The starting design is a 118-residue nanobody (VHH) directed at a lipocalin-like domain-containing protein from Cytophagales. It has no reliably predicted position on the target, so its contacts are unknown. All structures and outcomes here are computed, and none has been measured in a laboratory.

Target sequence: MKHVVLLLSLLLVLACSKSDDTVSPNNLIGTWRLITYCKPASSSTCMTVDVPSNKGVFITFNYAGEFNEFYENTKPVEYSFLGCFGGNYKTEGNNIRIMAACMSSMNGKLIPLLSLTGNRLVLNPYSTGEYVFIRR

Starting nanobody: QWQLVESGGGLVQAGGSLRLSCTASGFTVSSVIMGWYRQTAGNEREWVAFILEDGDTYYADSVKGRFTISRDNAKNTVYLQMNSLKPEDTAVYYCAALRIPPRLTRHWGQGTPVTVSS

Folding the sequences together gives this model.
Amino acid sequence: MKHVVLLLSLLLVLACSKSDDTVSPNNLIGTWRLITYCKPASSSTCMTVDVPSNKGVFITFNYAGEFNEFYENTKPVEYSFLGCFGGNYKTEGNNIRIMAACMSSMNGKLIPLLSLTGNRLVLNPYSTGEYVFIRR
Amino acid sequence: QWQLVESGGGLVQAGGSLRLSCTASGFTVSSVIMGWYRQTAGNEREWVAFILEDGDTYYADSVKGRFTISRDNAKNTVYLQMNSLKPEDTAVYYCAALRIPPRLTRHWGQGTPVTVSS
């Protein structure tokens, strides 16, 4: 019993040491810049929009479960992700649930997470096409 | 306790106008995001308009150019001026006060019904 407990304790220490050796570039936490997206045009179609380099649309995810969307040199009517300011989020498998201020559903919107790498995030909030972000 | 009381709803002909009022107590309307939502029977509430703490305003596409949200800080009151009303604007209109950090919370009034006849 003592040797099994010591081995389990040692394994836990080794696991913690291994976590120091790994950097997860796929972490959702941080600030992301929208670069291109397929803006909904009708119930099933979209139009590709590129955000000009002198305009910024940003989203943030933090450890407190907060989601924010903010802008530089633009407004939501011109370029936006959700255009809903802020709220909360929760990761649910391969999806992100975002509960933001202007949503029609108080339970928020379940958004497919299509890709997450260290520098690239791809979401499909309207099921009509991709919203592509790079890490700020 | 945060309270919101809406008024100004009623029956109006298509093409007409109404002004809704929302008087707040327990907080200052300029300290939070204030907004209007509307609801038809059997549907979820639909966002209509926001006025932010700094006075910036935002509108749903279905009402842009016809509706105006405004604020009178001295009366602690928010307004929704509704012009060029259509039958599809028929709904119960709700005033809301929003807290976003740490969690999105909406504080609702009791609602004021608006009927737009053709």
């Amino acid at each position: 019993m003592k040797h099994v407990v010591l081995l389990l304790s040692l394994l836990l220490v080794l696991a913690c040491s291994k976590s120091d050796d790994t950097v997860s570039p796929n972490n959702l936490i941080g600030t992301w810049r929208l670069i291109t997206y397929c803006k909904p045009a009708s119930s099933s179609t979209c139009m590709t929009v590129d955000v000009p380099s002198n305009k910024g649309v940003f989203i943030t995810f933090n450890y407190a479960g907060e989601f924010n969307e903010f802008y530089e040199n633009t407004k939501p009517v011109e370029y936006s992700f959700l255009g809903c300011f802020g709220g909360n989020y929760k990761t649910e498998g391969n999806n992100i649930r975002i509960m933001a201020a202007c949503m029609s559903s108080m339970n928020g919107k379940l958004i497919p997470l299509l890709s997450l790498t260290g520098n690239r995030l791809v979401l499909n909030p309207y099921s009509t096409g991709e919203y592509v972000f790079i890490r700020r | 306790q945060w309270q919101l009381v809406e008024s100004g709803g009623g029956l109006v002909q298509a093409g007409g106008s109404l002004r809704l009022s929302c008087t707040a107590s327990g907080f200052t309307v300029s300290s939070v995001i204030m907004g209007w939502y509307r609801q038809t029977a059997g549907n979820e509430r639909e966002w209509v308009a926001f006025i932010l703490e700094d006075g910036d305003t935002y509108y749903a596409d279905s009402v842009k150019g016809r509706f105006t949200i405004s604020r009178d800080n001295a009366k602690n009151t928010v307004y929704l001026q509704m012009n060029s009303l259509k039958p599809e604007d028929t709904a119960v209109y709700y005033c809301a006060a929003l807290r976003i950090p740490p969690r999105l919370t909406r504080h609702w009034g009791q609602g004021t019904p608006v009927t737009v006849s053709s």

Residues are numbered sequentially along each chain, not by an antibody convention. Substitutions are always in the binder, and each variant is built from and compared with the incumbent, the best design so far.

## Variant 1

P101Y, P102H and L104W place aromatic side chains in CDR3, the third binding loop, at positions with no known partners. Predicted binding is essentially unchanged, and the starting design stays. The variant's placement is also uncertain.

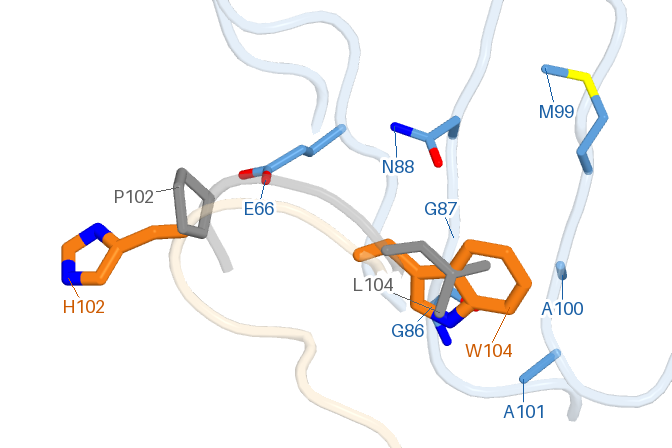
L104W and P102H near target E66, N88 and M99, with the old binder laid onto the new pose, old side chains gray, new ones orange and target residues blue. Only one of the repeated predictions is pictured each time, with dashes for its possible hydrogen bonds; some don't hold up in repeat predictions, and the text doesn't count them.

## Variant 2

P101Y, P102K and L104D alter the same positions, this time introducing two charges. The set is expected to reduce affinity and is dropped. Without a dependable pose, no contact explains the loss.

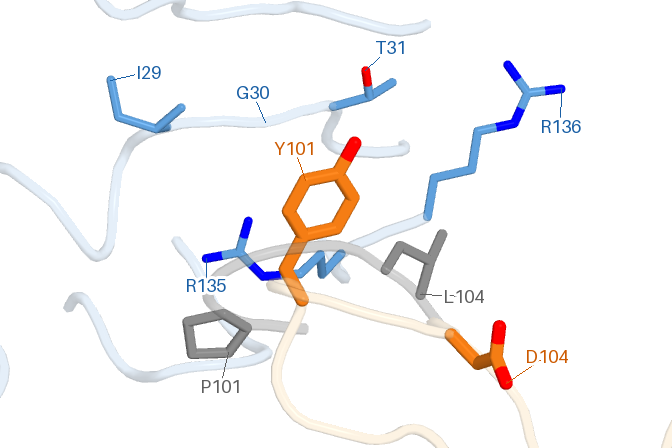
L104D and P101Y near target T31, R135 and R136, with the old binder laid onto the new pose.

## Variant 3

F50S in CDR2 joins L98F and I100D in CDR3, replacing three hydrophobic residues whose partners are unknown. Binding is predicted to weaken. The loss of nonpolar surface at 50 and 100 may matter, but the pose is too uncertain to tell.

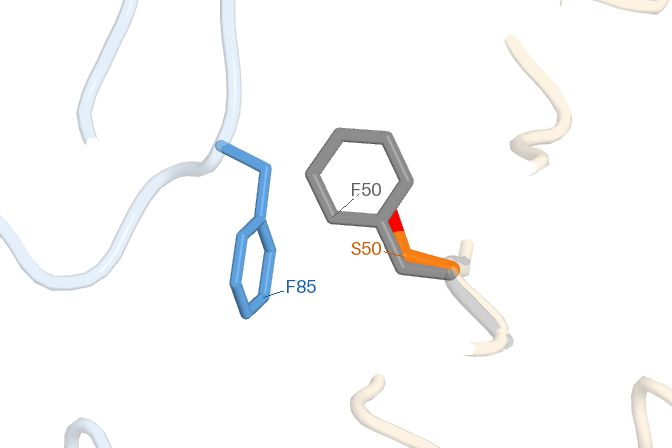
F50S beside target F85, with the old binder superposed on the new pose.

## Variant 4

Y58A removes a ring from CDR2, while P102N and R106Y alter CDR3, again at positions without established contacts. Together they are expected to reduce affinity. The complex remains ill defined and offers no reason.

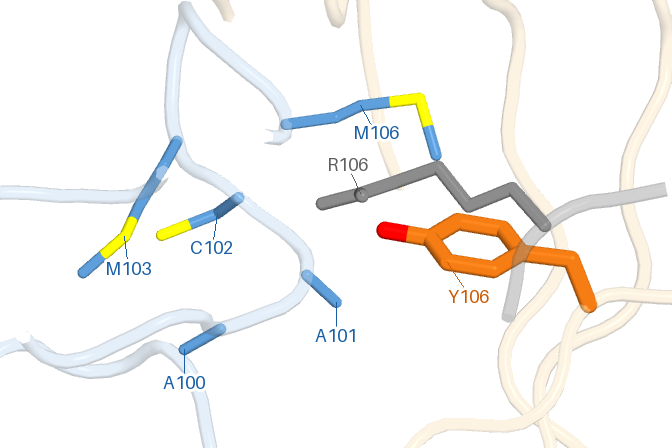
R106Y near target A100, A101 and M106.

## Variant 5

F50L and Y58F in CDR2 accompany L98M and R103L in CDR3, where the original contacts are likewise unknown. Expected affinity stays about level, so the starting design remains the incumbent. No clear pose emerges.

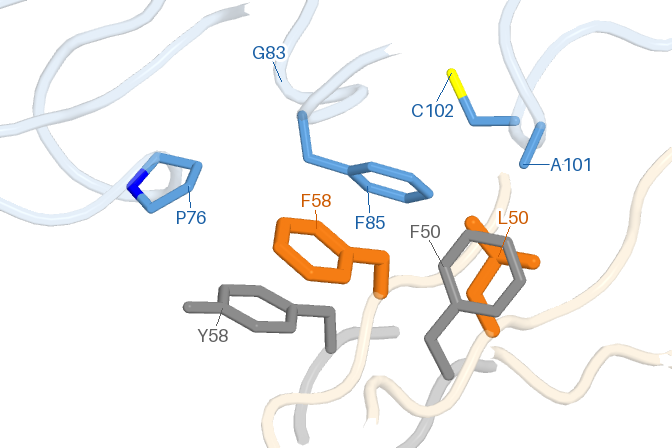
F50L and Y58F near target P76, F85 and A101.

## Variant 6

D56L and Y58N in CDR2 come with R106F in CDR3, replacing residues with no assigned partners. This combination is predicted to strengthen binding and becomes the incumbent.

The nanobody now has a definite pose. Its L56 rests against target P76 and F85, while N58 meets P76 and hydrogen bonds to the backbone of target G83. Binder F106 only grazes the target loop around A101 and M106. Exchanging two charges for hydrophobic groups plausibly suits these largely nonpolar loops, although no single substitution can be credited.

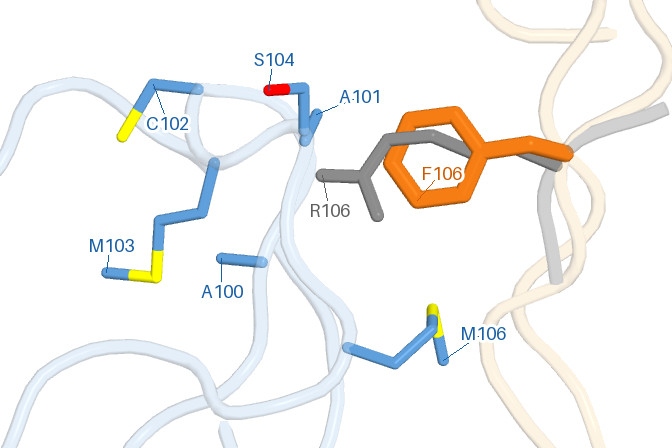
R106F beside the target loop containing A100, A101 and M106.

## Variant 7

F50L, L52Y, L56G and F106M alter that interface. In the incumbent, F50, L52 and L56 all lie against target F85, with L56 also reaching P76, and F106 makes only light contact. A large reduction in affinity is expected, and the variant is discarded. Its pose is no longer reliable, perhaps because glycine removes the packing at 56 or tyrosine crowds position 52.

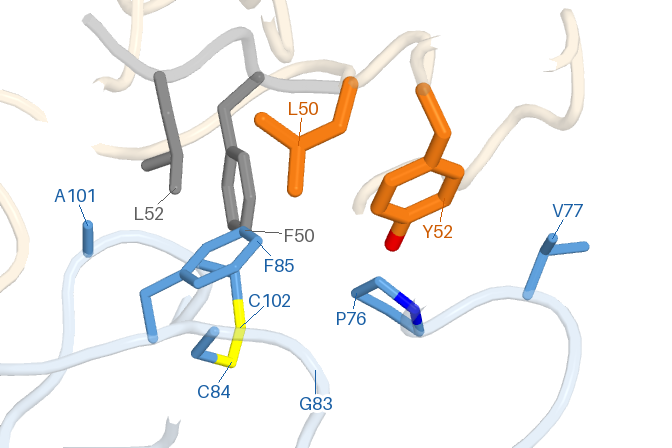
F50L and L52Y among target P76, F85 and A101.

## Variant 8

R103Y alone replaces a CDR3 arginine that just brushes target N88. It is predicted to weaken binding sharply, and the placement becomes uncertain. The effect belongs to this one substitution, but so slight a contact does not explain it. Arginine may support the loop's shape or supply a useful charge.

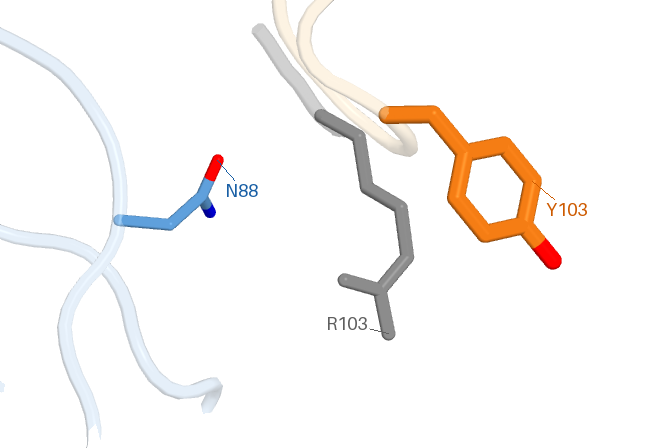
R103Y near target N88, with the variant laid onto the earlier design's pose.

## Variant 9

I33V, N58Y, L98I and P102G span all three binding loops. Binder I33 has no stable partner, N58 bonds to target G83, L98 contacts target A101, and the P102 backbone bonds to target N88. The changes are expected to reduce affinity. No trustworthy pose remains to show which is responsible.

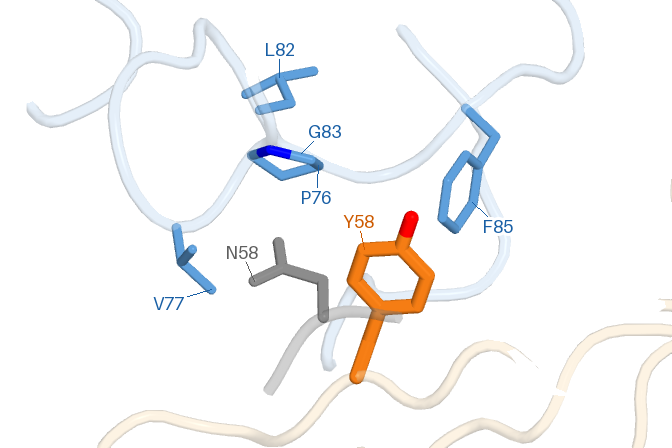
N58Y near target P76, G83 and F85.

## Variant 10

F50L now appears alone, replacing a CDR2 ring that contacts target C84, F85, A101 and C102. The substitution is expected to enhance affinity and is carried forward.

Of those partners, leucine keeps only F85 and A101, which suggests that a smaller hydrophobic side chain fits more comfortably between the two target loops. Variants 5 and 7 also contain F50L, so its benefit evidently depends on the surrounding sequence or can be masked by it.

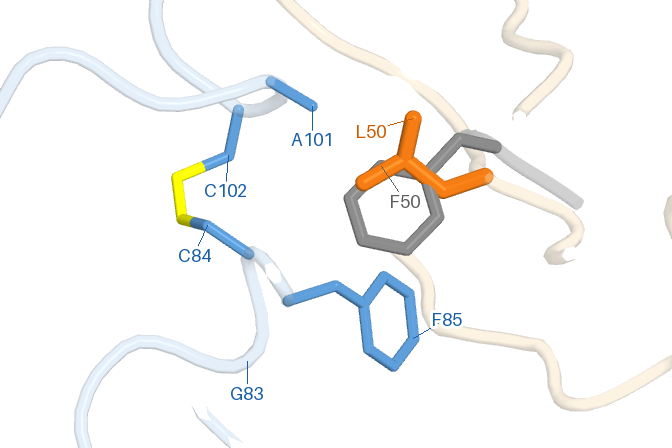
F50L with target C84, F85, A101 and C102.

## Variant 11

N58Y, L98I and P102G return on the new incumbent, where N58 engages target P76 and G83, L98 meets target A101, and P102 bonds to target N88. Predicted binding weakens greatly.

Binder I98 retains A101, and G102 adds a backbone bond to target E66. However, Y58 lies against target F85 without the G83 bond, and binder L56 loses P76. The damage therefore seems to lie in CDR2.

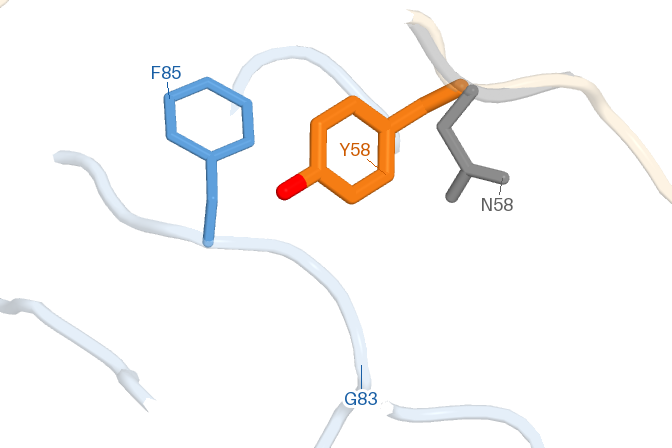
N58Y near target G83 and F85, with the old binder overlaid on the new pose.

## Variant 12

L50F, N58Y, R99K and P102G come together. Binder L50 contacts target F85 and A101, N58 and P102 bond to target G83 and N88 respectively, and R99 has no lasting partner. The set is expected to reduce affinity severely. It yields no dependable pose, but reversing the favorable F50L probably contributes.

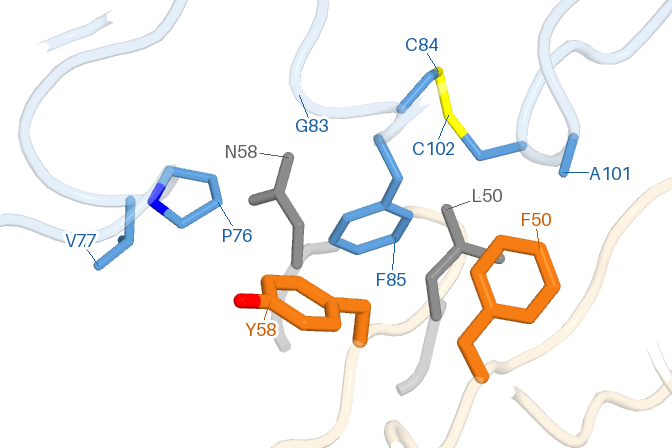
L50F and N58Y among target P76, G83, F85 and A101.

## Variant 13

T57L in CDR2 accompanies L98I, P101K and P102G in CDR3. Binder T57 skims target P76 and F85, and P101 skims target E66, while L98 and P102 engage target A101 and N88 as before. Binding is predicted to strengthen, and all four substitutions pass into the incumbent.

Binder L57 and K101 remain peripheral, I98 keeps A101, and F106 now settles against A101 too. The G102 backbone bonds to both E66 and N88, plausibly because glycine offers the flexibility and amide hydrogen that proline lacks. Since variant 11 shares L98I and P102G, N58Y is the likely liability there.

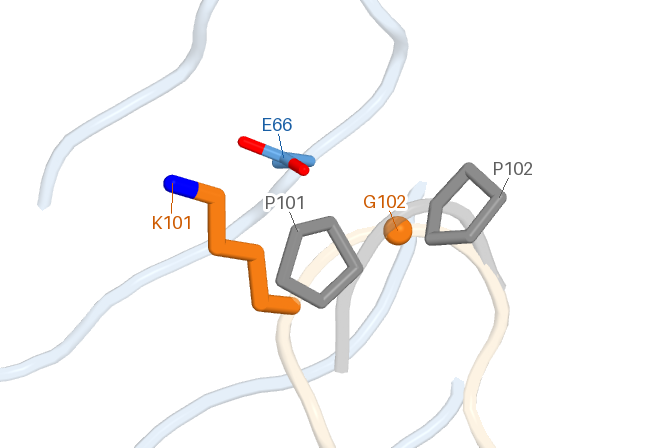
P102G and P101K beside target E66.

## Variant 14

L56D, L57I and N58Y rewrite a stretch of CDR2. In this incumbent, L56 contacts target Y71, K75, P76 and F85, L57 is marginal, and N58 touches P76 and F85 while bonding to G83. Expected affinity falls steeply.

Neither D56 nor I57 holds a steady contact, and Y58 keeps only F85. Aspartate is probably a poor match for this largely nonpolar patch, compounding the loss of the hydrogen bond.

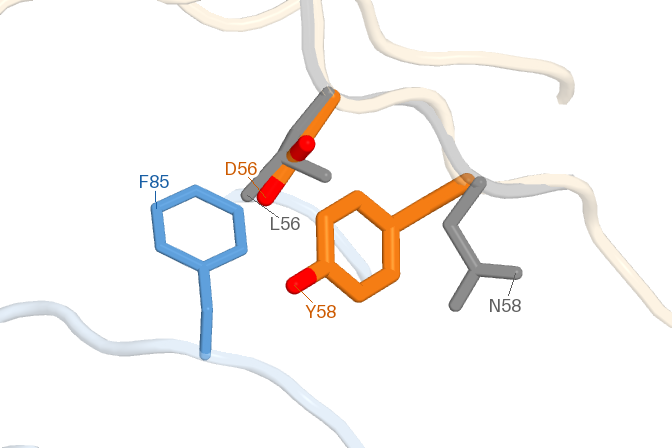
N58Y and L56D near target F85, with the old binder laid onto the new pose.

## Variant 15

V32I and I33V change CDR1 residues without stable contacts, while L50F and N58Y replace two neighbors of target F85. The variant is predicted to weaken binding markedly.

Binder V33 gains F85 and F50 reaches target C102, but the G83 bond disappears, L56 loses target K75 and F85, and I98 loses target A101. The two larger rings may displace the surrounding packing.

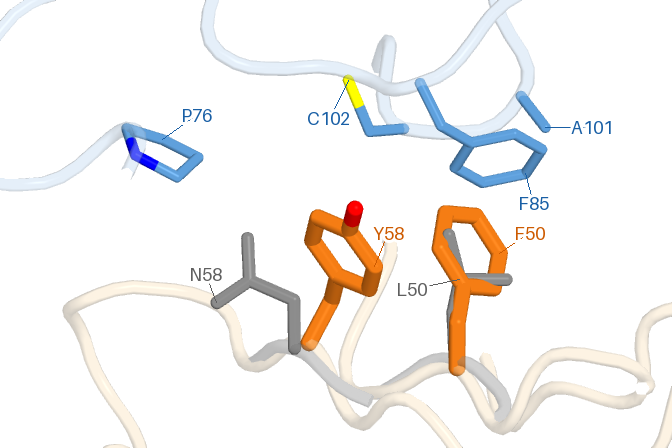
L50F and N58Y near target P76, F85 and C102, with the old binder superposed on the new pose.

## Variant 16

L52H, L56I and N58F replace three residues around target F85, and I100V shortens one lying across target G86 and G87. A large loss of affinity is predicted.

Binder H52 keeps F85, but I56 retains only P76 and V100 only G86. F58 touches P76 and G83, yet its side chain cannot form a hydrogen bond. Thinner packing at 56 and 100 and the missing bond are plausible causes.

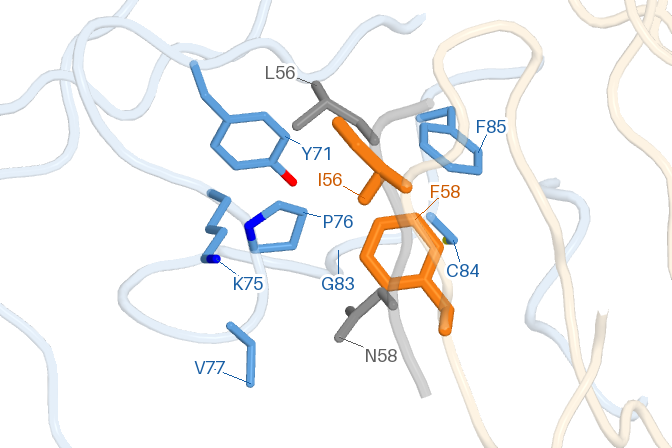
N58F and L56I among target Y71, P76, G83 and F85.

## Variant 17

L52M and L56F change two partners of target F85. They come with I100T, over target G86 and G87, and L104R, where leucine contacts target M99 and A100 and bonds through its backbone to N88. These substitutions are expected to reduce affinity, so the incumbent stands.

Most contacts survive, and R104 adds bonds to the target backbone at A100, M103 and S105, although F56 misses target Y71. The contacts do not clearly explain the decline, but burying more polar groups may cost more than the new bonds repay.

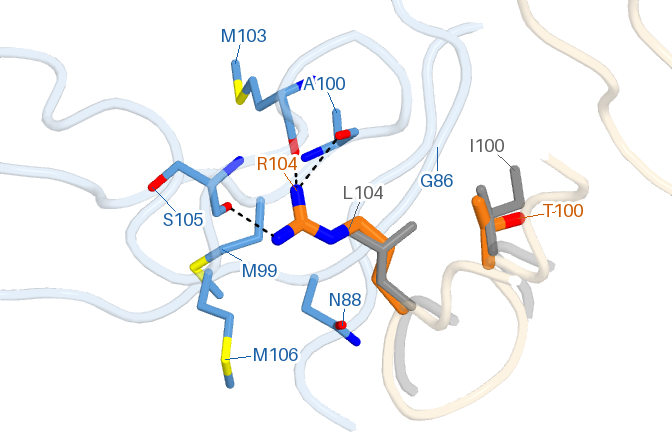
L104R and I100T near target G86, N88, M99 and A100.

## The resulting design

Variant 13 is the best design overall, carrying F50L, D56L, T57L, Y58N, L98I, P101K, P102G and R106F. It is predicted to bind far more strongly than the starting nanobody, although its interface is modelled with only moderate confidence.

Final sequence: QWQLVESGGGLVQAGGSLRLSCTASGFTVSSVIMGWYRQTAGNEREWVALILEDGLLNYADSVKGRFTISRDNAKNTVYLQMNSLKPEDTAVYYCAAIRIKGRLTFHWGQGTPVTVSS

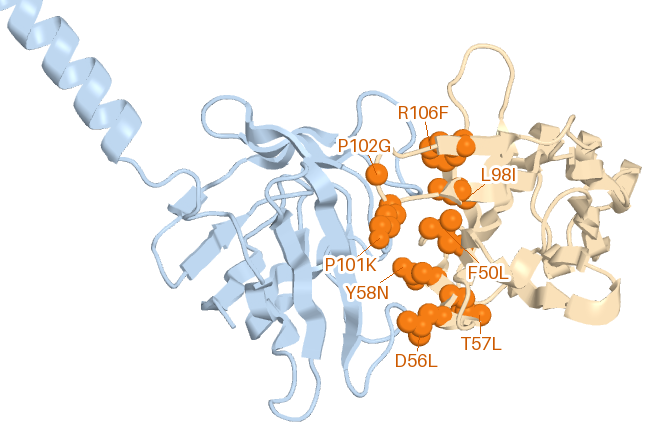
The final complex, with the target pale blue, the binder pale orange and side chains that differ from the start as orange spheres.

The predictions favor a binder that surrounds target F85 with leucines at 50, 52 and 56, the last also covering target P76, and places asparagine at 58 to bond with the target G83 backbone. In CDR3 they favor hydrophobic side chains, with I98 and F106 against target A101, I100 over target G86 and G87, and L104 on target M99 and A100. The backbones of binder G102 and L104 bond to target N88, with G102 also reaching E66. Framework residues Y37, E44 and W47 complete the interface at target A101, S105 and C102 respectively, though they are untested.

The predictions argue against tyrosine in place of binder R103 and against restoring phenylalanine at 50, each on the evidence of a single substitution. Less directly, they disfavor an aromatic ring in place of N58, and aspartate or glycine at 56.